# Mutating a minibinder against a Rap1a/Tai family immunity protein

Target, a Rap1a/Tai family immunity protein from Rhodobacterales: MKHLVLATILTSSAGVVSAQSLDGNALWEVCSSTVRSDEAFCSGYVFGVNDGGMYTALAAQQNVEGSSLQETMRAVTDVLGYCTPNTVNSVQMVDVFVAYLKENPELRHIPAQILFTNALTEAFPCE

Starting minibinder, 64 residues: SKEELRKEIKRIIQELIKKIATTDDPAKIFNYRRMLAYLQFFLKNGKVDAITEDDLRSMARQLQ

This is the structural model for those sequences.
Amino acid sequence: MKHLVLATILTSSAGVVSAQSLDGNALWEVCSSTVRSDEAFCSGYVFGVNDGGMYTALAAQQNVEGSSLQETMRAVTDVLGYCTPNTVNSVQMVDVFVAYLKENPELRHIPAQILFTNALTEAFPCE
Amino acid sequence: SKEELRKEIKRIIQELIKKIATTDDPAKIFNYRRMLAYLQFFLKNGKVDAITEDDLRSMARQLQ
């Protein structure tokens, strides 16, 4: 008795797609676009980097005793490296970032969060 | 008192959450999110006595 076993070899030809880090080239294209989904992504990126930096700096303040609100705010902005006035919004922060990317095409290979921080530090230095 | 201060902070946090969800002005949203982050930090870490009544009054004015 011979059993005909049809072994179906499932070959998965999944192409390996390597994830690229977001650099200044990626953000230049997205942030300079007039497509609404690109504008939303650009604003979300700016919010995300700013919020991520702020919450990271706040986590470092958990073990600091006796700090006032103002001292804590100063410690946070010292970590961020930039000091935006209360009247600056995400739209203006995006405009600052886009201008920096436009003016510095040779830097666009650098991770976008570094370029964003450098742009904001230049535009809104802390005392 | 510290309990009154904590109660006021929680109320401002709830107002901030509502404002963030309902306000169309990106500048106001950005500022509300910043205030929310600080107040949540002080509340969650048991540091509310470092927040002054003047600080809270200033924040409340910005919510109007």

The site is mostly helical and rich in nonpolar side chains, including the target's Phe47, Met54, Leu58 and Leu69, with polar loops around Asn86 and Ser67. The binder lays its second helix across this surface, presenting Phe30, Tyr38, Phe41 and Phe42, while the flanking loops and third helix also make contact.

Nothing here is measured in a lab: the structures are computed, and each effect is judged from the predicted interface. Every mutation is in the binder, and each mutant is compared with the baseline, the best design so far.

## Mutant 1

Histidine in place of Asn31, asparagine in place of Phe42 and isoleucine in place of Met59 are predicted to destabilize the complex severely. No reliable binding arrangement emerges. Phe42 normally rests against the target's Leu69 and Thr72, whereas the other two only graze the site. Losing its nonpolar ring is a plausible cause, but the three effects cannot be separated.

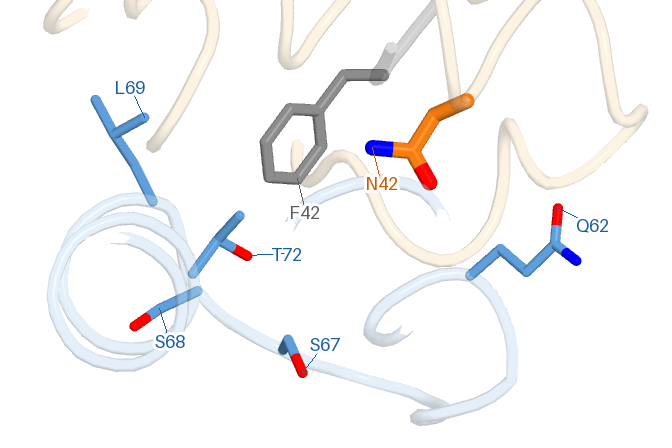
Asparagine (orange) in place of Phe42 (gray), with target residues in blue, including Leu69 and Thr72. Here and below, any dashes link polar atoms that lie close in one sampled model; the text follows the consensus of the predictions, so the two can differ.

## Mutant 2

Leucine in place of Asp55, in the third helix, is predicted to diminish binding sharply. The aspartate lies against target Leu69, so a nonpolar replacement might seem suitable, yet the mutant cannot be placed with confidence. That contact alone does not explain the loss.

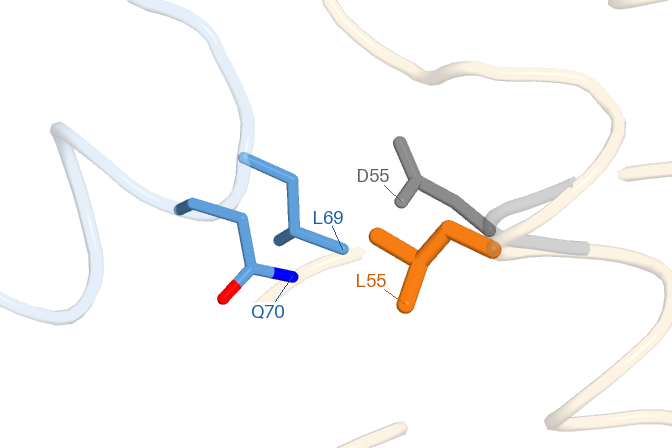
Leucine in place of Asp55, overlaid on the baseline pose near target Leu69 and Gln70.

## Mutant 3

With proline in place of Phe42, the complex is predicted to be greatly destabilized, and its geometry becomes uncertain. Proline removes the ring covering target Leu69 and Thr72, and it also lacks the backbone NH that helical hydrogen bonding uses. Either could be responsible.

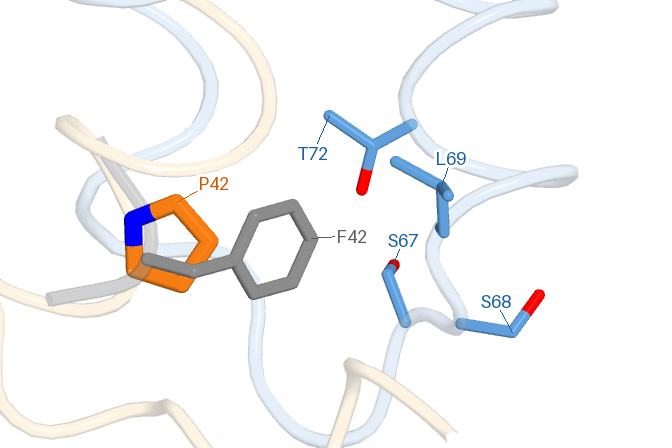
Proline in place of Phe42, overlaid on the baseline pose near target Leu69 and Thr72.

## Mutant 4

Leucine in place of Phe41, methionine in place of Phe42 and arginine in place of Asn45 greatly diminish predicted binding. In the baseline, Phe41 meets target Leu58, Gln61 and Gln62, and Asn45 hydrogen-bonds to that same Gln62. The mutant has no dependable pose. Removing two neighboring rings may undo the packing, though the longer, charged arginine could also contribute.

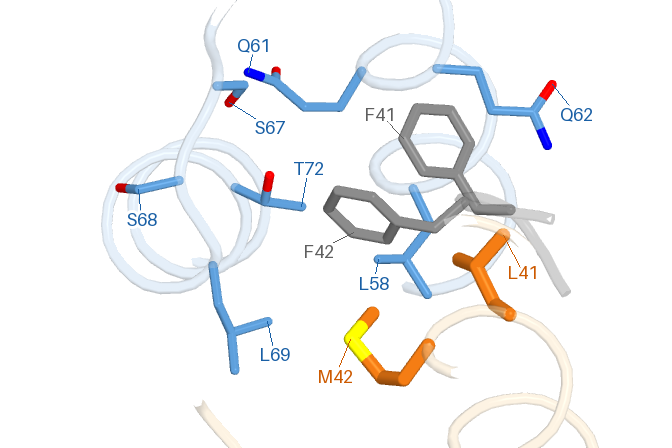
Leucine in place of Phe41 and methionine in place of Phe42, near target Leu58, Gln62 and Leu69.

## Mutant 5

Asparagine in place of Arg34 leaves predicted binding essentially unchanged. This second-helix position trades a hydrogen bond to target Asn86 for one to target Asn50. It also contacts target Met54, as binder Tyr38 now does instead of Ala37, and binder Gln40 gains a hydrogen bond to target Tyr55. The exchanges appear to balance, and the baseline keeps arginine.

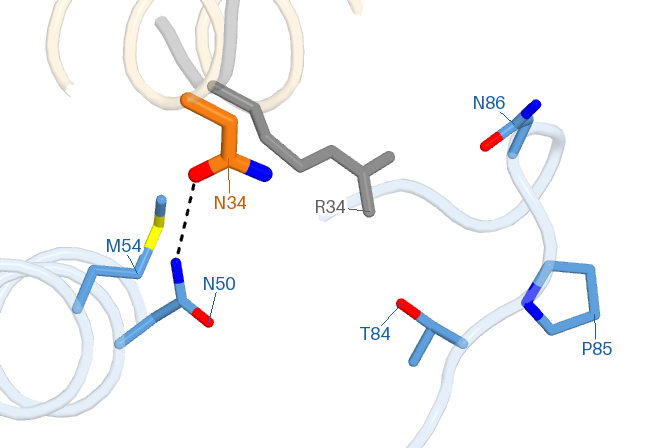
Asparagine in place of Arg34, near target Asn50, Met54 and Asn86.

## Mutant 6

Combining serine in place of Ala27, glutamine in place of Asn31 and leucine in place of Phe42 is predicted to destabilize the complex severely. Ala27 sits in a loop against target Asn89, and Asn31 skims target Asn86, but the new contacts cannot be assigned. Another poor result without Phe42 suggests that its ring matters, although accompanying mutations again cloud the inference.

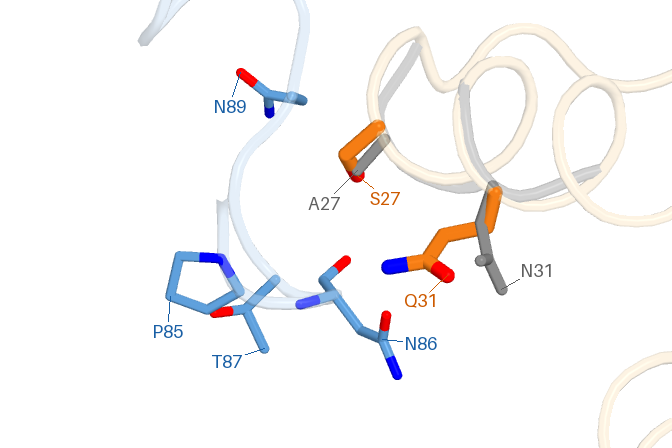
Serine in place of Ala27 and glutamine in place of Asn31, overlaid on the baseline pose near target Asn86 and Asn89.

## Mutant 7

Glycine in place of Ala50 is predicted to boost binding. The alanine, in the loop after the second helix, only brushes target Ser67, Ser68 and Leu69. Glycine forms a hydrogen bond between its own backbone and that of target Leu69, probably because shedding the methyl group lets the loop turn or approach more freely. This mutant becomes the baseline.

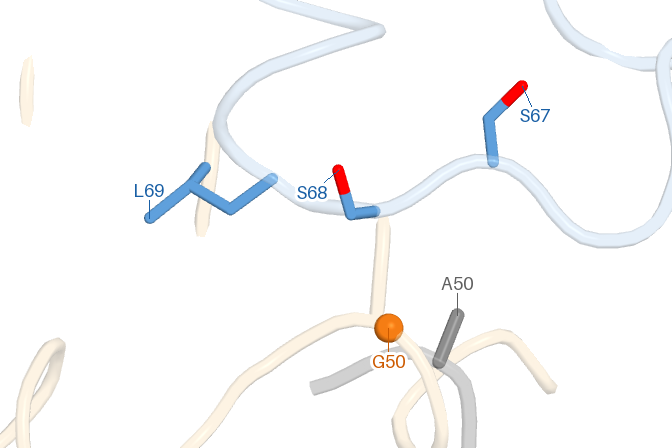
Glycine in place of Ala50, near target Ser67, Ser68 and Leu69.

## Mutant 8

Isoleucine in place of Lys47 is predicted to destabilize the complex. From its loop, the lysine hydrogen-bonds to the backbone of target Gln62 and Val64. Isoleucine touches that valine but has no side-chain donor. Added packing by binder Arg33 and Phe41 apparently fails to repay the lost bonds.

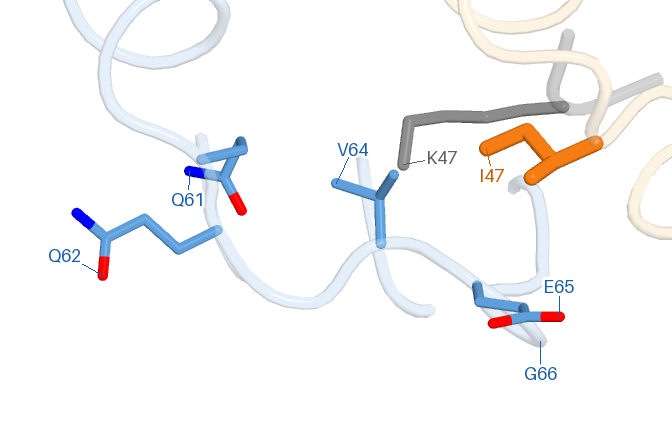
Isoleucine in place of Lys47, near target Gln62 and Val64.

## Mutant 9

Together, glycine in place of Pro26, leucine in place of Ile51 and aspartate in place of Ser58 are predicted to stabilize the complex. Leu51 settles against target Leu69, which isoleucine scarcely reaches. Gly26 remains marginal, and Asp58 has no lasting target contact. Binder Ala27, Asn31 and Arg34 gain contacts with target Thr87, Asn86 and Thr84 respectively, perhaps because removing proline loosens the nearby binder loop. No single mutation can be credited, and all three enter the baseline.

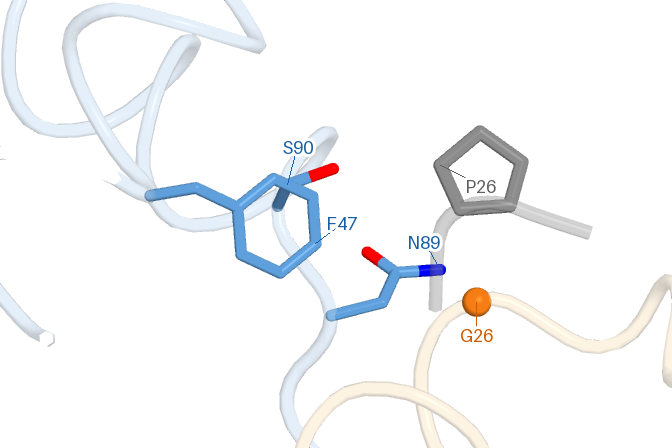
Glycine in place of Pro26, near target Phe47, Asn89 and Ser90.

## Mutant 10

Predicted binding diminishes steeply with valine in place of Asn45. The asparagine now hardly touches target Gln62. Valine packs there, while binder Lys47 loses its packing on that glutamine and Phe42 leaves target Ser68. These shifts seem small for such a loss, so the poor fit of a beta-branched residue in a helix may contribute.

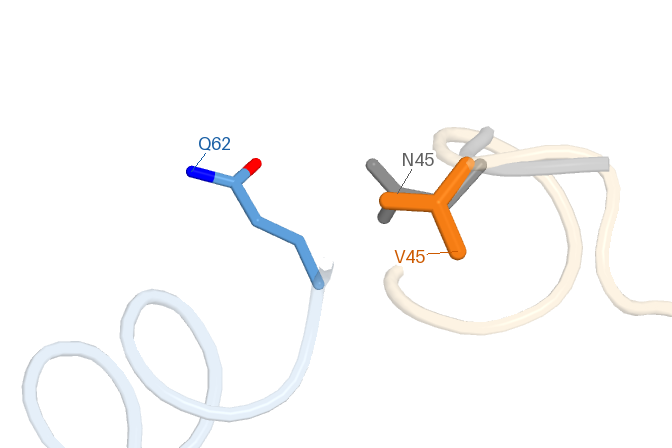
Valine in place of Asn45, near target Gln62.

## Mutant 11

Glycine in place of Ala27 is predicted to stabilize the complex. Alanine's packing against target Thr87 and Asn89 gives way to a main-chain hydrogen bond with the backbone of target Val88. Binder Ile29 now reaches target Phe47, and Phe30 adds target Asn89 and Ser90, suggesting that the trimmed loop lets this end sit closer. The mutation joins the baseline.

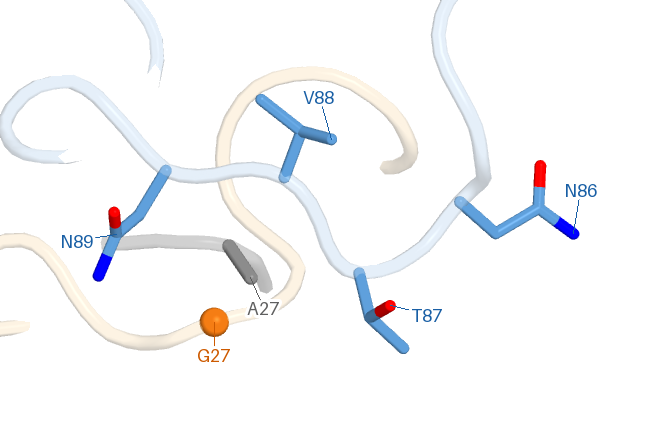
Glycine in place of Ala27, near target Thr87, Val88 and Asn89.

## Mutant 12

Histidine in place of Asp25 is predicted to be about neutral. The aspartate side chain hydrogen-bonds to both the backbone and side chain of target Ser90. Histidine bonds to that serine through its own backbone and leans on target Phe47. It looks like an even trade, and the baseline retains aspartate in this loop.

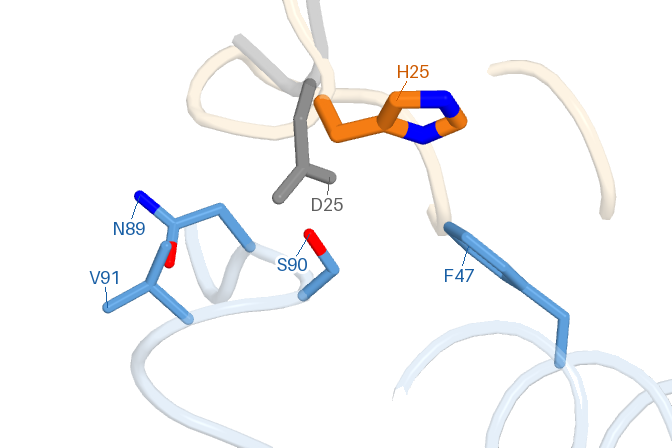
Histidine in place of Asp25, near target Phe47 and Ser90.

## Mutant 13

Alanine in place of Phe41 is predicted to diminish binding greatly. The ring spans target Leu58, Gln61, Gln62 and Thr72, while alanine reaches only Leu58. The gap probably costs much more than new contacts from binder Tyr38, Asn45 and Lys47 return.

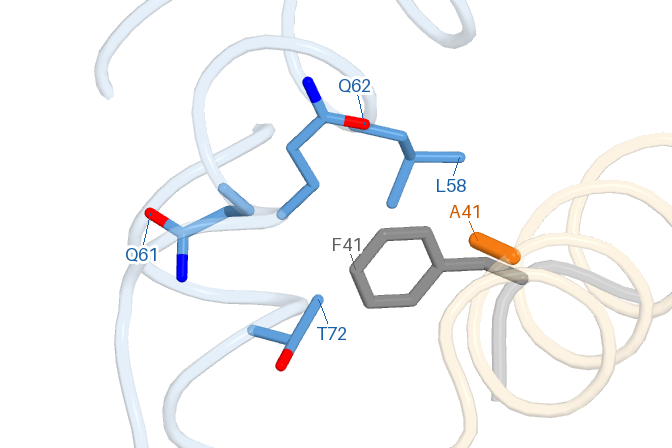
Alanine in place of Phe41, near target Leu58, Gln61, Gln62 and Thr72.

## Mutant 14

Glutamate in place of Leu51 strongly destabilizes the modelled complex, leaving no trustworthy pose. The leucine covers target Leu69, a hydrocarbon surface that likely offers a carboxylate nothing in return for giving up its water.

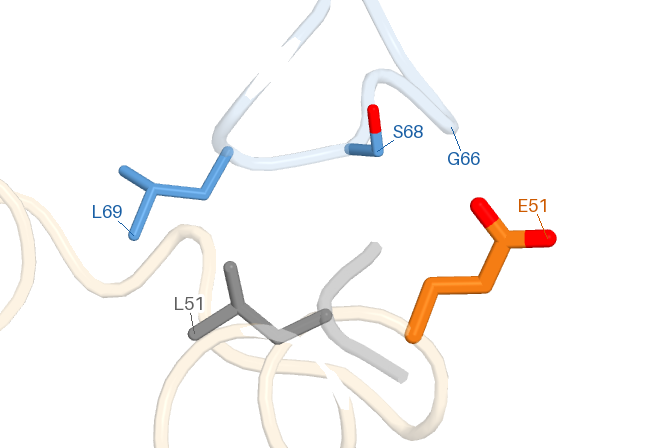
Glutamate in place of Leu51, near target Ser68 and Leu69.

## Mutant 15

With lysine in place of Tyr38, binding is predicted to diminish drastically. The tyrosine nestles among target Leu58, Leu69, Thr72, Met73 and Val76, whereas the mutant finds no convincing position. A slender, charged chain is presumably a poor substitute for a broad ring in this largely nonpolar patch.

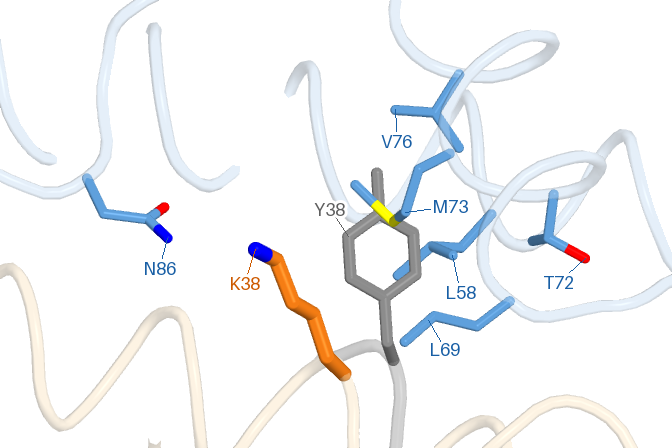
Lysine in place of Tyr38, near target Leu58, Leu69, Met73 and Val76.

## Mutant 16

Alanine in place of Leu51 is predicted to destabilize the complex greatly. It loses hold of target Leu69, and binder Phe42 slips off target Ser68. Since both alanine and glutamate fare badly, unwanted charge cannot be the whole explanation; the position seems to need leucine's nonpolar reach.

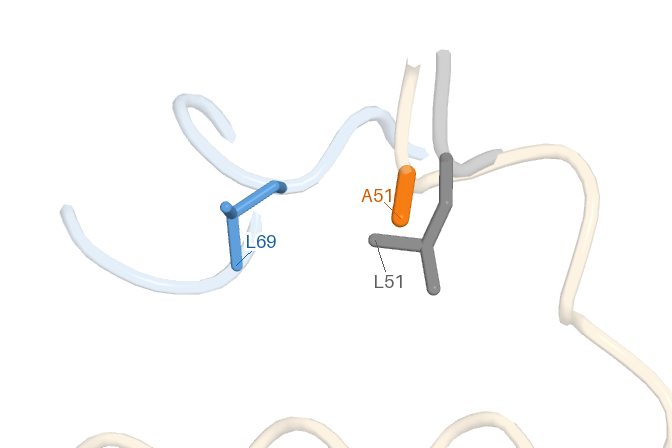
Alanine in place of Leu51, near target Leu69.

## Mutant 17

Glutamate in place of Asn31, valine in place of Arg34 and tyrosine in place of Phe41 are predicted to diminish binding severely. The pose is too uncertain to read. Valine cannot reproduce arginine's hydrogen bonds to target Thr84 and Asn86, glutamate brings charge toward the same loop, and tyrosine adds a hydroxyl to a well-packed ring. Any of these could contribute.

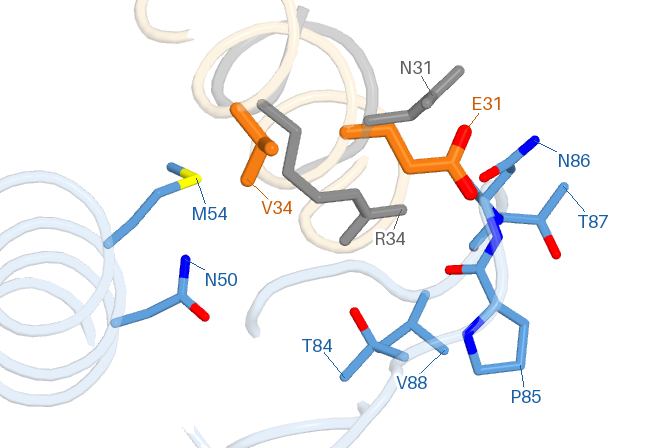
Valine in place of Arg34 and glutamate in place of Asn31, overlaid on the baseline pose near target Met54, Thr84 and Asn86.

## Mutant 18

Aspartate in place of Asn31 brings a large predicted destabilization of the complex. Asparagine rests against target Asn86, but aspartate merely grazes target Val88, and binder Ile29, Phe30 and Arg33 each lose some packing. As the two side chains are similar in size, the added charge or missing amide donor is the likely cause.

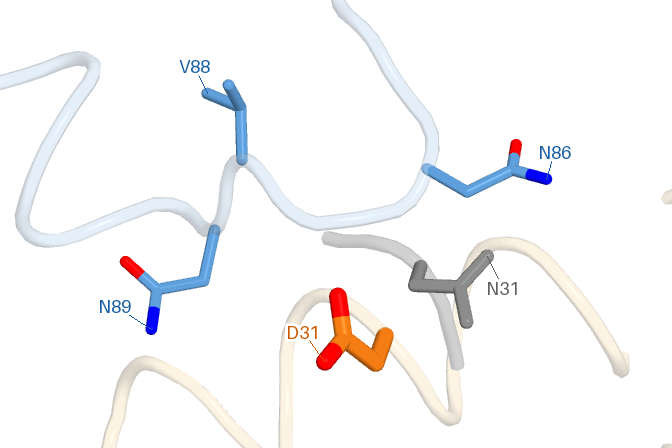
Aspartate in place of Asn31, near target Asn86, Val88 and Asn89.

## Mutant 19

Alanine in place of Phe30 is predicted to diminish binding. The ring contacts target Val46, Phe47, Asn50, Asn89, Ser90 and Met93, of which alanine keeps only Asn89. Binder Ile29, Arg33 and Arg34 also lose contacts, so the ring may help seat its neighbors. Despite that broad footprint, the predicted penalty is milder than for alanine in place of Phe41.

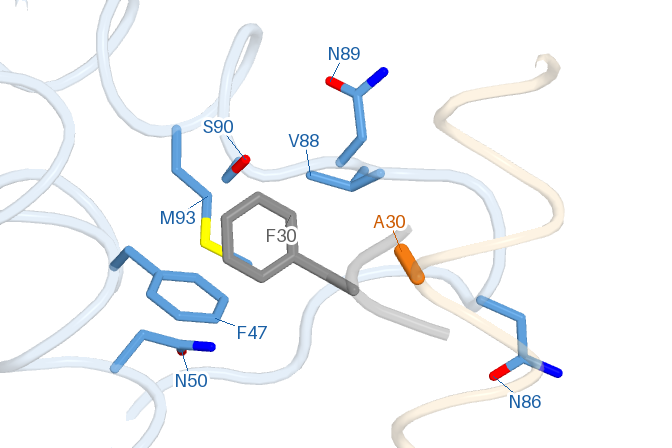
Alanine in place of Phe30, near target Phe47, Asn50, Asn89 and Met93.

## The resulting design

Mutant 11 is the best overall, with predicted binding far better than that of the starting design. It carries glycine in place of each of Pro26, Ala27 and Ala50, leucine in place of Ile51, and aspartate in place of Ser58.

Final sequence: SKEELRKEIKRIIQELIKKIATTDDGGKIFNYRRMLAYLQFFLKNGKVDGLTEDDLRDMARQLQ

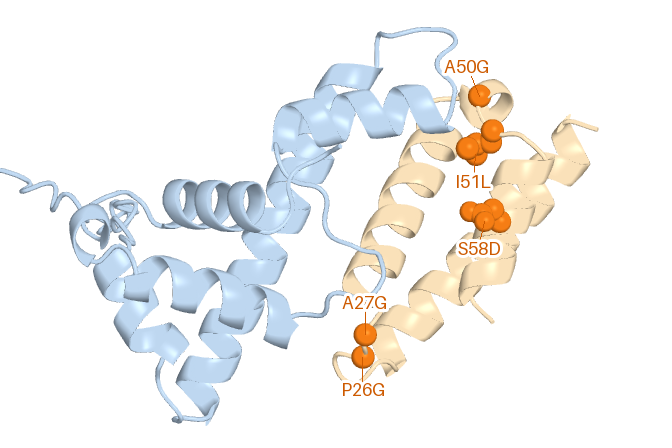
The final complex, with the target pale blue, the binder pale orange and side chains that differ from the start as orange spheres.

## What this target wants from a binder

The predictions favor a helix with an aromatic face. Binder Tyr38 and Phe41 cover the patch around target Leu58 and Thr72, and Phe30 covers the region around target Phe47. Phe42 probably matters too, although only proline is tested there alone. Target Leu69 is best met by a substantial nonpolar side chain at binder position 51.

In the flanking loops, the predictions favor glycine at binder positions 27 and 50, where the backbones of the two proteins can hydrogen-bond. They also favor keeping binder Lys47 as a donor to the target backbone, neutral asparagines at positions 31 and 45, and Asp55, which hydrogen-bonds to target Gln70 in the final model. Histidine at binder position 25 and asparagine at 34 are tolerated, apparently because they supply alternative hydrogen bonds.

The predictions argue against shrinking the aromatic anchors or Leu51, putting charge at binder positions 38 or 51, and using aspartate at 31 or proline at 42. They likewise disfavor nonpolar replacements at binder positions 45, 47 and 55, even where these offer new packing.